Mutations in a minibinder against a YwpF-like protein

The target, a YwpF-like protein from Oceanobacillus: MKTFKLKQLQIVEFHSDTYQTVHIPLIDGLSINREDKENRWLIEAYTKRDLLDYFTELKETYKELIIHVKITTELNELATFITSIIGINQIGDNINILFLGTMVDQKTNKLEEILQQLMKEGNRGGDLLNKFKEYL

The starting binder, 81 residues long: QESFKKELKEFFKEFLKEFKNSGLPFDSERIASRLVVYLALFAIETDEEISDEELLKFYRKIKGKSIEEIEKIFDEIFGIQ

A model of the two together, with the target as the first chain:
Amino acid sequence: MKTFKLKQLQIVEFHSDTYQTVHIPLIDGLSINREDKENRWLIEAYTKRDLLDYFTELKETYKELIIHVKITTELNELATFITSIIGINQIGDNINILFLGTMVDQKTNKLEEILQQLMKEGNRGGDLLNKFKEYL
Amino acid sequence: QESFKKELKEFFKEFLKEFKNSGLPFDSERIASRLVVYLALFAIETDEEISDEELLKFYRKIKGKSIEEIEKIFDEIFGIQ
């Protein structure tokens, strides 16, 4: 296993005819490359309890989420993961959010262009995500 | 699994050293959040689910403990001996 600091987290959300990214303020974070056969990463976001309802709704609504992260330093480029929320844990006045998923091997700005094009073609929801995976 | 538990223990020791050397106040909430991550990794390795109730019990167990006591609690939880 290899561990890295998580320095930035954005949640990709789809609204109407566009998508947007939601920047999550982090108190701290951890990214773990498990180096297993499935190439899965565990990503921990440690943030304020105010976001509990937001993440609870995301977990209940979406089987999978696209997230953008900066690993190690704020100066690194965004990396993109297709993940599921596997845990939302209340720890005093804070929460941690656990994401389990795989890294997408393309630059974030290119991925955003692909997503916008697929939405323009009328793809939505789970169909959008499936078609996005085909471009990968 | 014995090598996996040893790897988790080494990560936990390094985390506690970094936290102590940072000059920041000892914060059981942050230690608990890190231990939640290690519990999740172990549950995934053993193909088990994570229980919110178990995590809350864990947090309460380490609250107000010394680093030495927290290390013993870690060993207890992960069956290290």

The site lay mostly on target strands. The binder's second helix crossed hydrophobic target residues, including Ile32, Leu42 and Leu100, and a polar patch at target Glu44 and Asn96. Its first helix met target Met1 and Thr3, and its third reached target Asn89 and Ile91. All structures and outcomes here were computed, and none came from measurement. Each mutant was made from, and compared with, the best design so far, called the parent sequence.

The Ile44 to Val mutant underperformed in silico by a wide margin. Binder Ile44 had rested against target Arg34 and Leu100, whereas the mutant could not be placed reliably on the target. Valine is one carbon shorter, so lost reach was a possible cause.

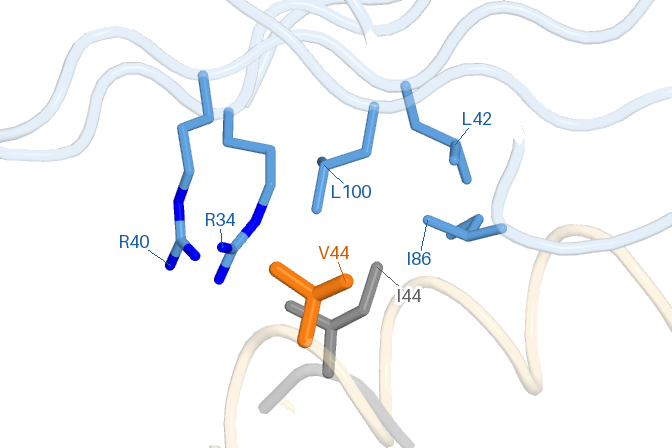
Binder Ile44 to Val, with the old side chain gray, the new one orange, and target residues including Arg34 and Leu100 blue. Dashes in these pictures mark polar contacts in a single prediction; only those that persist from model to model count as bonds in the text.

Ser33 to Asn gave a poorer predicted binder. The serine had contacted target Tyr46 and made a backbone hydrogen bond with target Asn96. Asparagine touched target Tyr46, Ile91 and Asn96 but lost that bond, which suggested that its amide lacked polar partners in this setting.

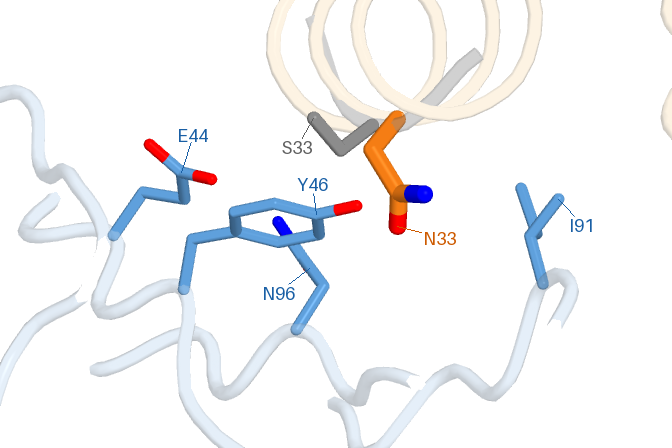
Binder Ser33 to Asn beside target Glu44, Tyr46, Ile91 and Asn96.

Glu29 to Asp with Val37 to Thr outperformed the parent sequence in silico. Binder residue 29 lay against target Ile91 either way. Threonine kept valine's contact with target Glu44, reached target Leu98, and hydrogen bonded to Glu44 and Asn96, as binder Ser33 now did too. A hydroxyl on a valine-sized side chain plausibly suited this polar patch, although the mutant did not separate the two mutations. Binder Arg30 also came near the like charge of target Lys5. Both mutations were carried forward.

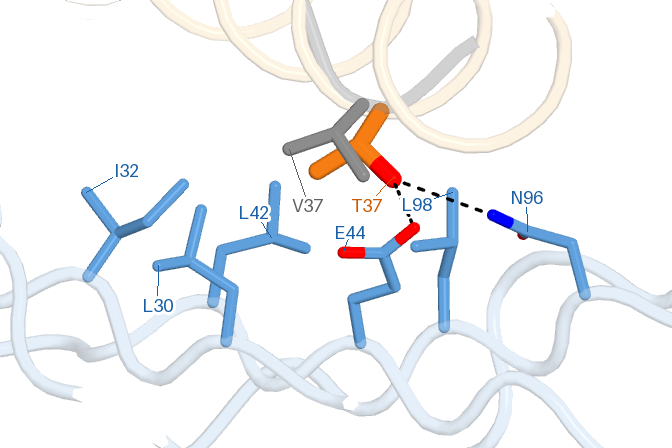
Binder Val37 to Thr with target Glu44, Asn96 and Leu98.

Leu41 to Glu made a far poorer predicted binder. The leucine had nestled among target Met1, Ile32, Arg34 and Leu42, and no dependable arrangement of the complex emerged without it. A charge was probably costly in such largely hydrophobic surroundings.

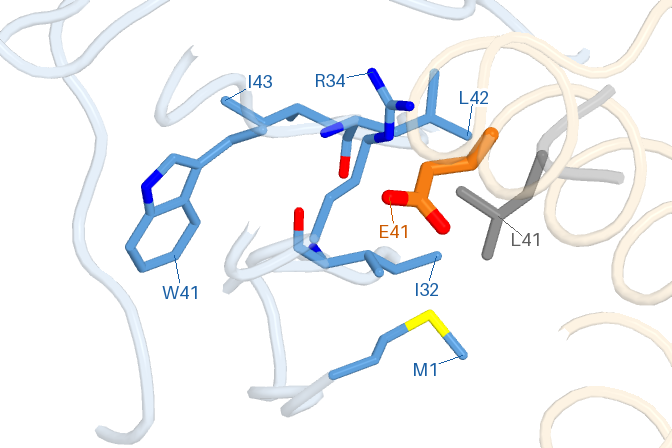
Binder Leu41 to Glu, overlaid on the parent's pose, near target Met1, Ile32, Arg34 and Leu42.

Combining Ser33 to Asn with Leu41 to Glu underperformed heavily in silico. The parent's Ser33 had hydrogen bonded to target Glu44 and Asn96, but the mutant's placement was too uncertain to show new contacts. Glu41 alone had sufficed for a large loss, so little could be learned about Asn33.

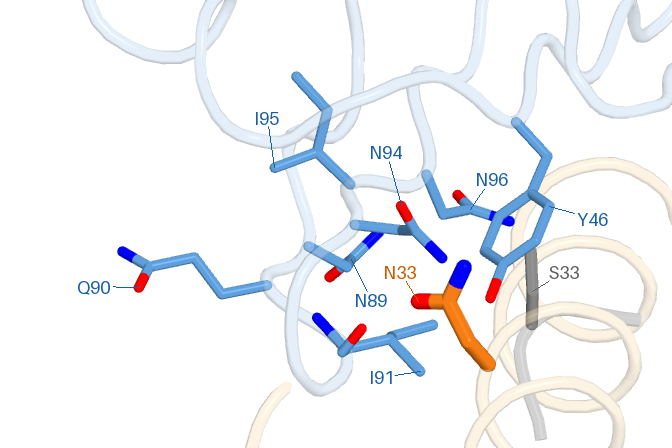
Binder Ser33 to Asn, overlaid on the parent's pose, near target Tyr46, Ile91 and Asn96.

Phe11 to Met with Ser33 to Asn produced a better predicted binder. Methionine preserved the contacts with target Met1 and Thr3. Asparagine retained serine's hydrogen bonds to target Glu44 and Asn96, including the backbone one, and added packing against target Glu44 and Ile91. Binder Arg30 lost its salt bridge to target Asp28 but also left the vicinity of target Lys5. Asn33 had hurt when binder residue 37 was valine, so neighbouring Thr37 may have helped it fit, though the gain could also have come from Met11. This mutant became the parent sequence.

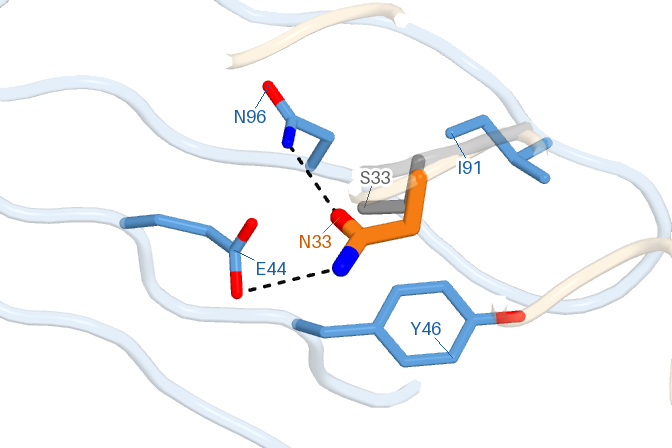
Binder Ser33 to Asn among target Glu44, Tyr46, Ile91 and Asn96.

The mutant carrying Asn33 to Leu and Arg34 to His fell far below the parent sequence in silico. It had no trustworthy position on the target. Leucine could not supply asparagine's side-chain hydrogen bonds, and the shorter, mostly neutral histidine was unlikely to replace the salt bridges that binder Arg34 by then made with target Asp28 and Glu44. Either loss could have been responsible.

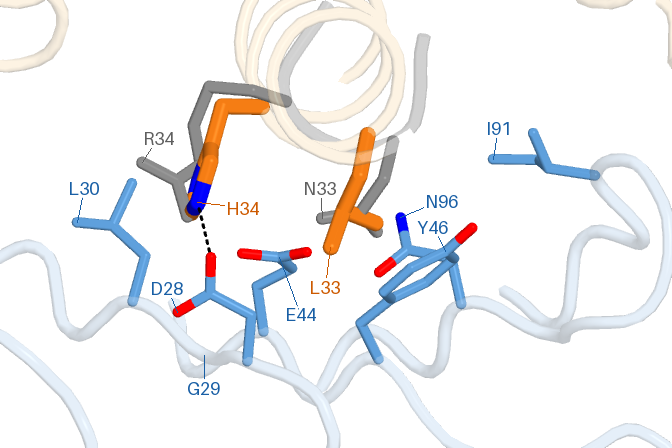
Binder Asn33 to Leu and Arg34 to His with target Asp28, Glu44, Tyr46 and Asn96.

Leu41 to Glu, made on the current parent sequence, again underperformed greatly in silico. This time the glutamate formed a salt bridge with target Arg34 and still touched target Met1, but leucine's contacts with target Ile32 and Leu42 were gone. Elsewhere, binder Tyr59 lost a hydrogen bond to the backbone of target Gly92, and binder Arg30 regained its salt bridge. The new charge pairs apparently did not repay the losses.

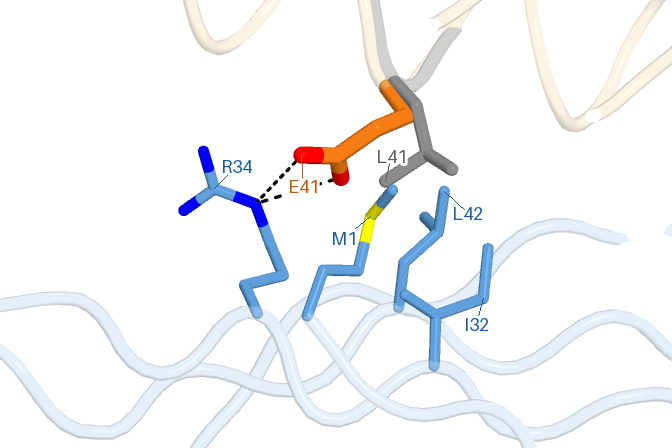
Binder Leu41 to Glu beside target Met1, Ile32, Arg34 and Leu42.

Glu45 to Asp together with Tyr59 to Glu yielded a poorer predicted binder. Asp45 formed a salt bridge with target Arg34, which Glu45 had only grazed in the parent. Glu59 stayed against target Ile91 but lacked tyrosine's hydrogen bond to the Gly92 backbone. Losing that bond and the aromatic ring may have outweighed the gains, but neither mutation was tested alone.

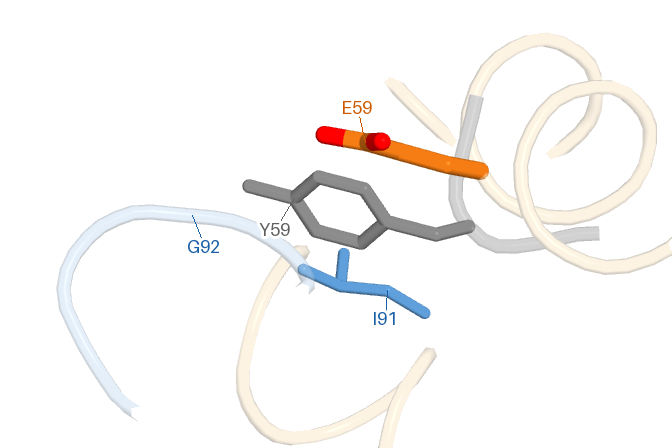
Binder Tyr59 to Glu next to target Ile91 and Gly92.

With Arg30 to Val, the binder outperformed its parent sequence in silico. The arginine had hydrogen bonded to the backbone of target Ile27, while valine only brushed target Asp28 and Tyr46, so the contacts did not explain the gain. Perhaps the long, flexible side chain had cost more to hold in place than it returned. Val30 was kept.

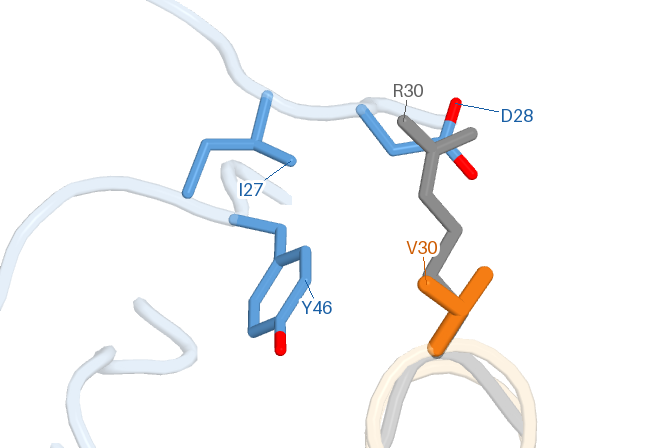
Binder Arg30 to Val with target Ile27, Asp28 and Tyr46.

Leu41 to Glu paired with Asp52 to Asn was a poorer predicted binder. Glutamate here kept all of leucine's neighbours and added a salt bridge to target Arg34. Asn52 lightly touched target Asn89, where aspartate had made no lasting contact. A carboxylate beside target Ile32 and Leu42 was a likely liability, although Asn52 may have contributed.

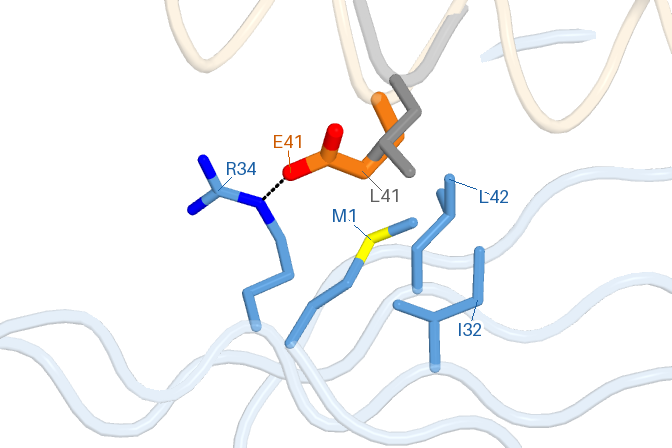
Binder Leu41 to Glu among target Met1, Ile32, Arg34 and Leu42.

Ser3 to Lys plus Ile44 to Val underperformed severely in silico. Neither side chain at binder position 3 engaged the target consistently, and Val44 still met target Leu100, as isoleucine had. The contacts offered no clear cause, but the earlier result for Val44 alone made it the likelier suspect.

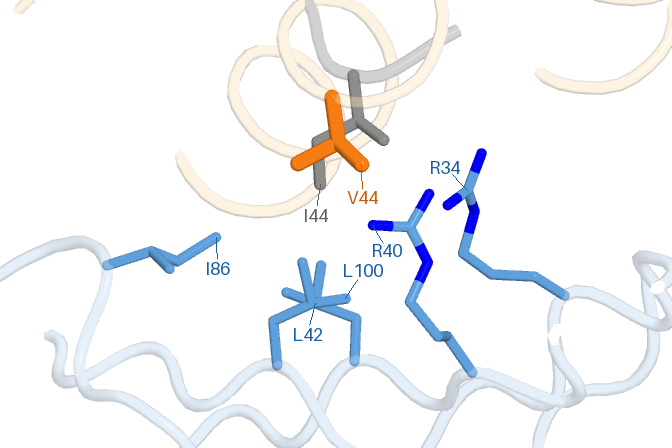
Binder Ile44 to Val near target Arg34, Ile86 and Leu100.

Reverting Thr37 to Val left a much poorer predicted binder. Valine lay against target Leu30 and Glu44 but could not make threonine's hydrogen bonds to target Glu44 and Asn96. The effect spread: binder Asn33 lost its backbone hydrogen bond with Asn96, and binder Arg34 lost its salt bridges to target Asp28 and Glu44. This mutant isolated the value of Thr37 and suggested that its hydroxyl organised the surrounding polar network.

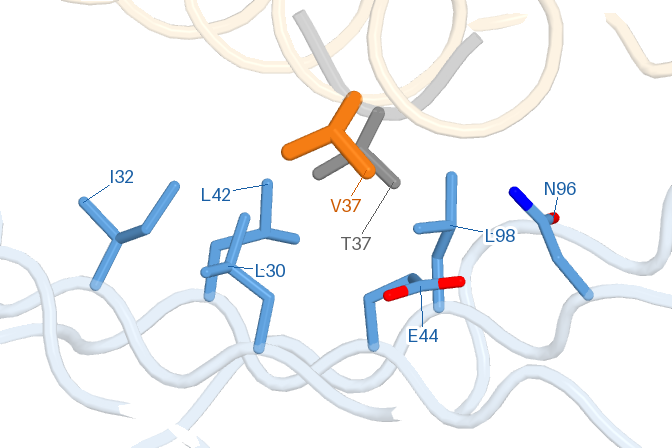
Binder Thr37 to Val with target Leu30, Glu44, Asn96 and Leu98.

Val30 to Leu with Leu41 to Phe trailed the parent sequence by a long way in silico. Binder Leu30 made fuller contact with target Asp28 and Tyr46, and Phe41 kept the same neighbours as leucine. However, binder Arg34 and Thr37 lost their polar bonds to target Glu44, and binder Asn33 its backbone bond with target Asn96. Extra bulk at either position may have shifted the helix off the polar patch.

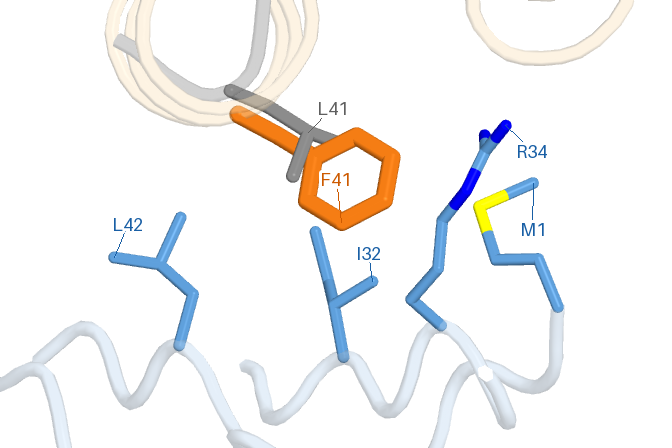
Binder Leu41 to Phe among target Met1, Ile32, Arg34 and Leu42.

On its own, Asp52 to Asn gave a far poorer predicted binder. The aspartate had no persistent partner on the target, the asparagine merely skimmed target Ile88 and Asn89, and binder Ile44 gained contact with target Ile86. These changes explained neither the loss nor why it was milder alongside Glu41. The negative charge may have mattered within the binder itself.

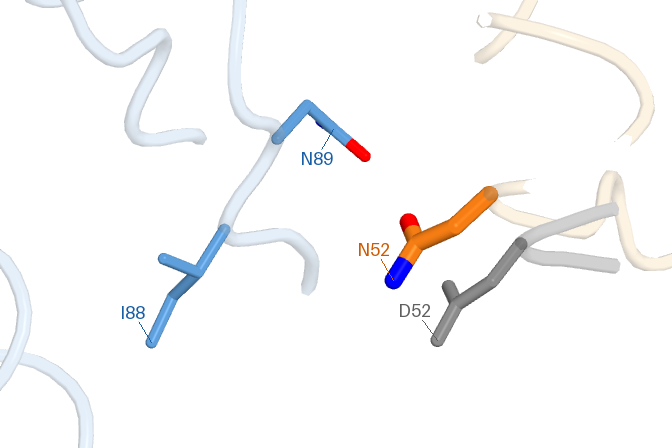
Binder Asp52 to Asn beside target Ile88 and Asn89.

Phe4 to Asp and Ala32 to Gly together underperformed in silico. Aspartate gave up phenylalanine's contact with target Met1, while binder residue 32 stayed at the fringe of target Ile91. Lost hydrophobic cover or glycine's tendency to loosen a helix could have been the cause, despite new contacts from binder Tyr38 to target Leu30 and Ile32.

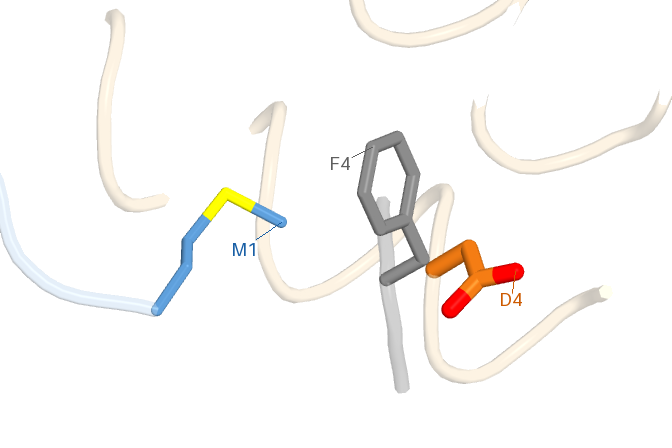
Binder Phe4 to Asp next to target Met1.

Val30 to Ala with Ile44 to Val resulted in a much poorer predicted binder. Alanine kept a faint contact with target Tyr46 but not Asp28, Val44 still met target Leu100, and binder Tyr59 lost its hydrogen bond to target Gly92. Every mutant containing Val44 had fared far worse than its parent, which pointed to that mutation without clearing Ala30.

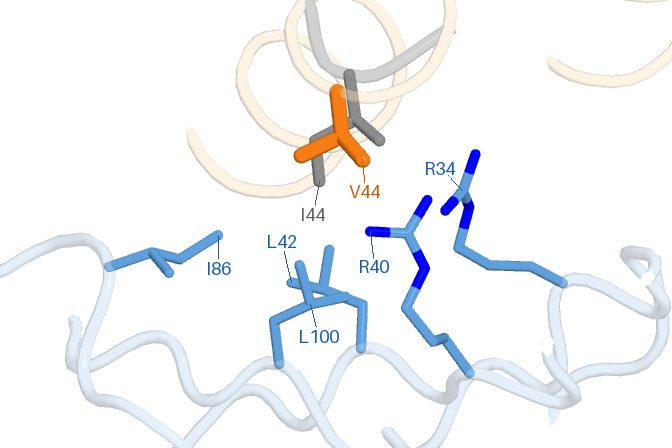
Binder Ile44 to Val with target Leu42, Ile86 and Leu100.

The best design overall carried Phe11 to Met, Glu29 to Asp, Arg30 to Val, Ser33 to Asn and Val37 to Thr. It far outperformed the starting binder in silico, and its interface was predicted with confidence.

Its sequence: QESFKKELKEMFKEFLKEFKNSGLPFDSDVIANRLVTYLALFAIETDEEISDEELLKFYRKIKGKSIEEIEKIFDEIFGIQ

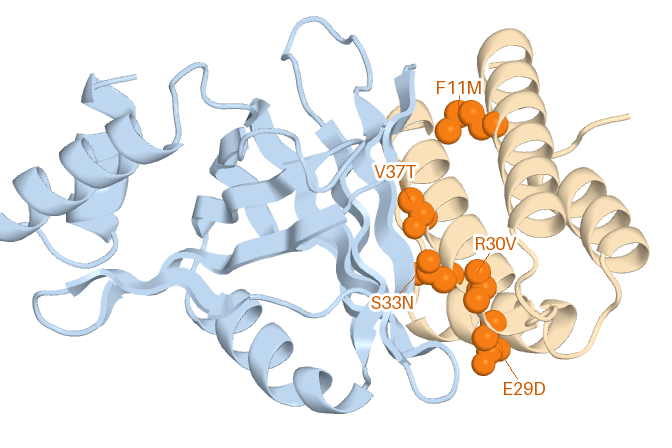
The final complex, with the target pale blue, the binder pale orange and the mutated side chains as orange spheres.

The predictions favored a second helix that matched polar and hydrophobic parts of the target in turn. Target Glu44 and Asn96 were best served by compact hydrogen-bonding side chains: binder Thr37, which had the clearest support, and Asn33, which succeeded only alongside Thr37 and Met11. Binder Arg34 extended this network through salt bridges to target Asp28 and Glu44. Further along, the models preferred binder Leu41 against target Met1, Ile32 and Leu42, and binder Ile44 against target Leu100.

At the edges, the favored binder kept Phe4 over target Met1 and Tyr59 beside target Ile91 and Gly92, although neither was tested alone. It also had valine rather than arginine at position 30, and retained Asp52 for reasons the contacts did not reveal. The predictions argued against removing the hydroxyl at binder position 37, shortening 44, enlarging 30 and 41 together, or placing glutamate at 41, even when it gained a salt bridge.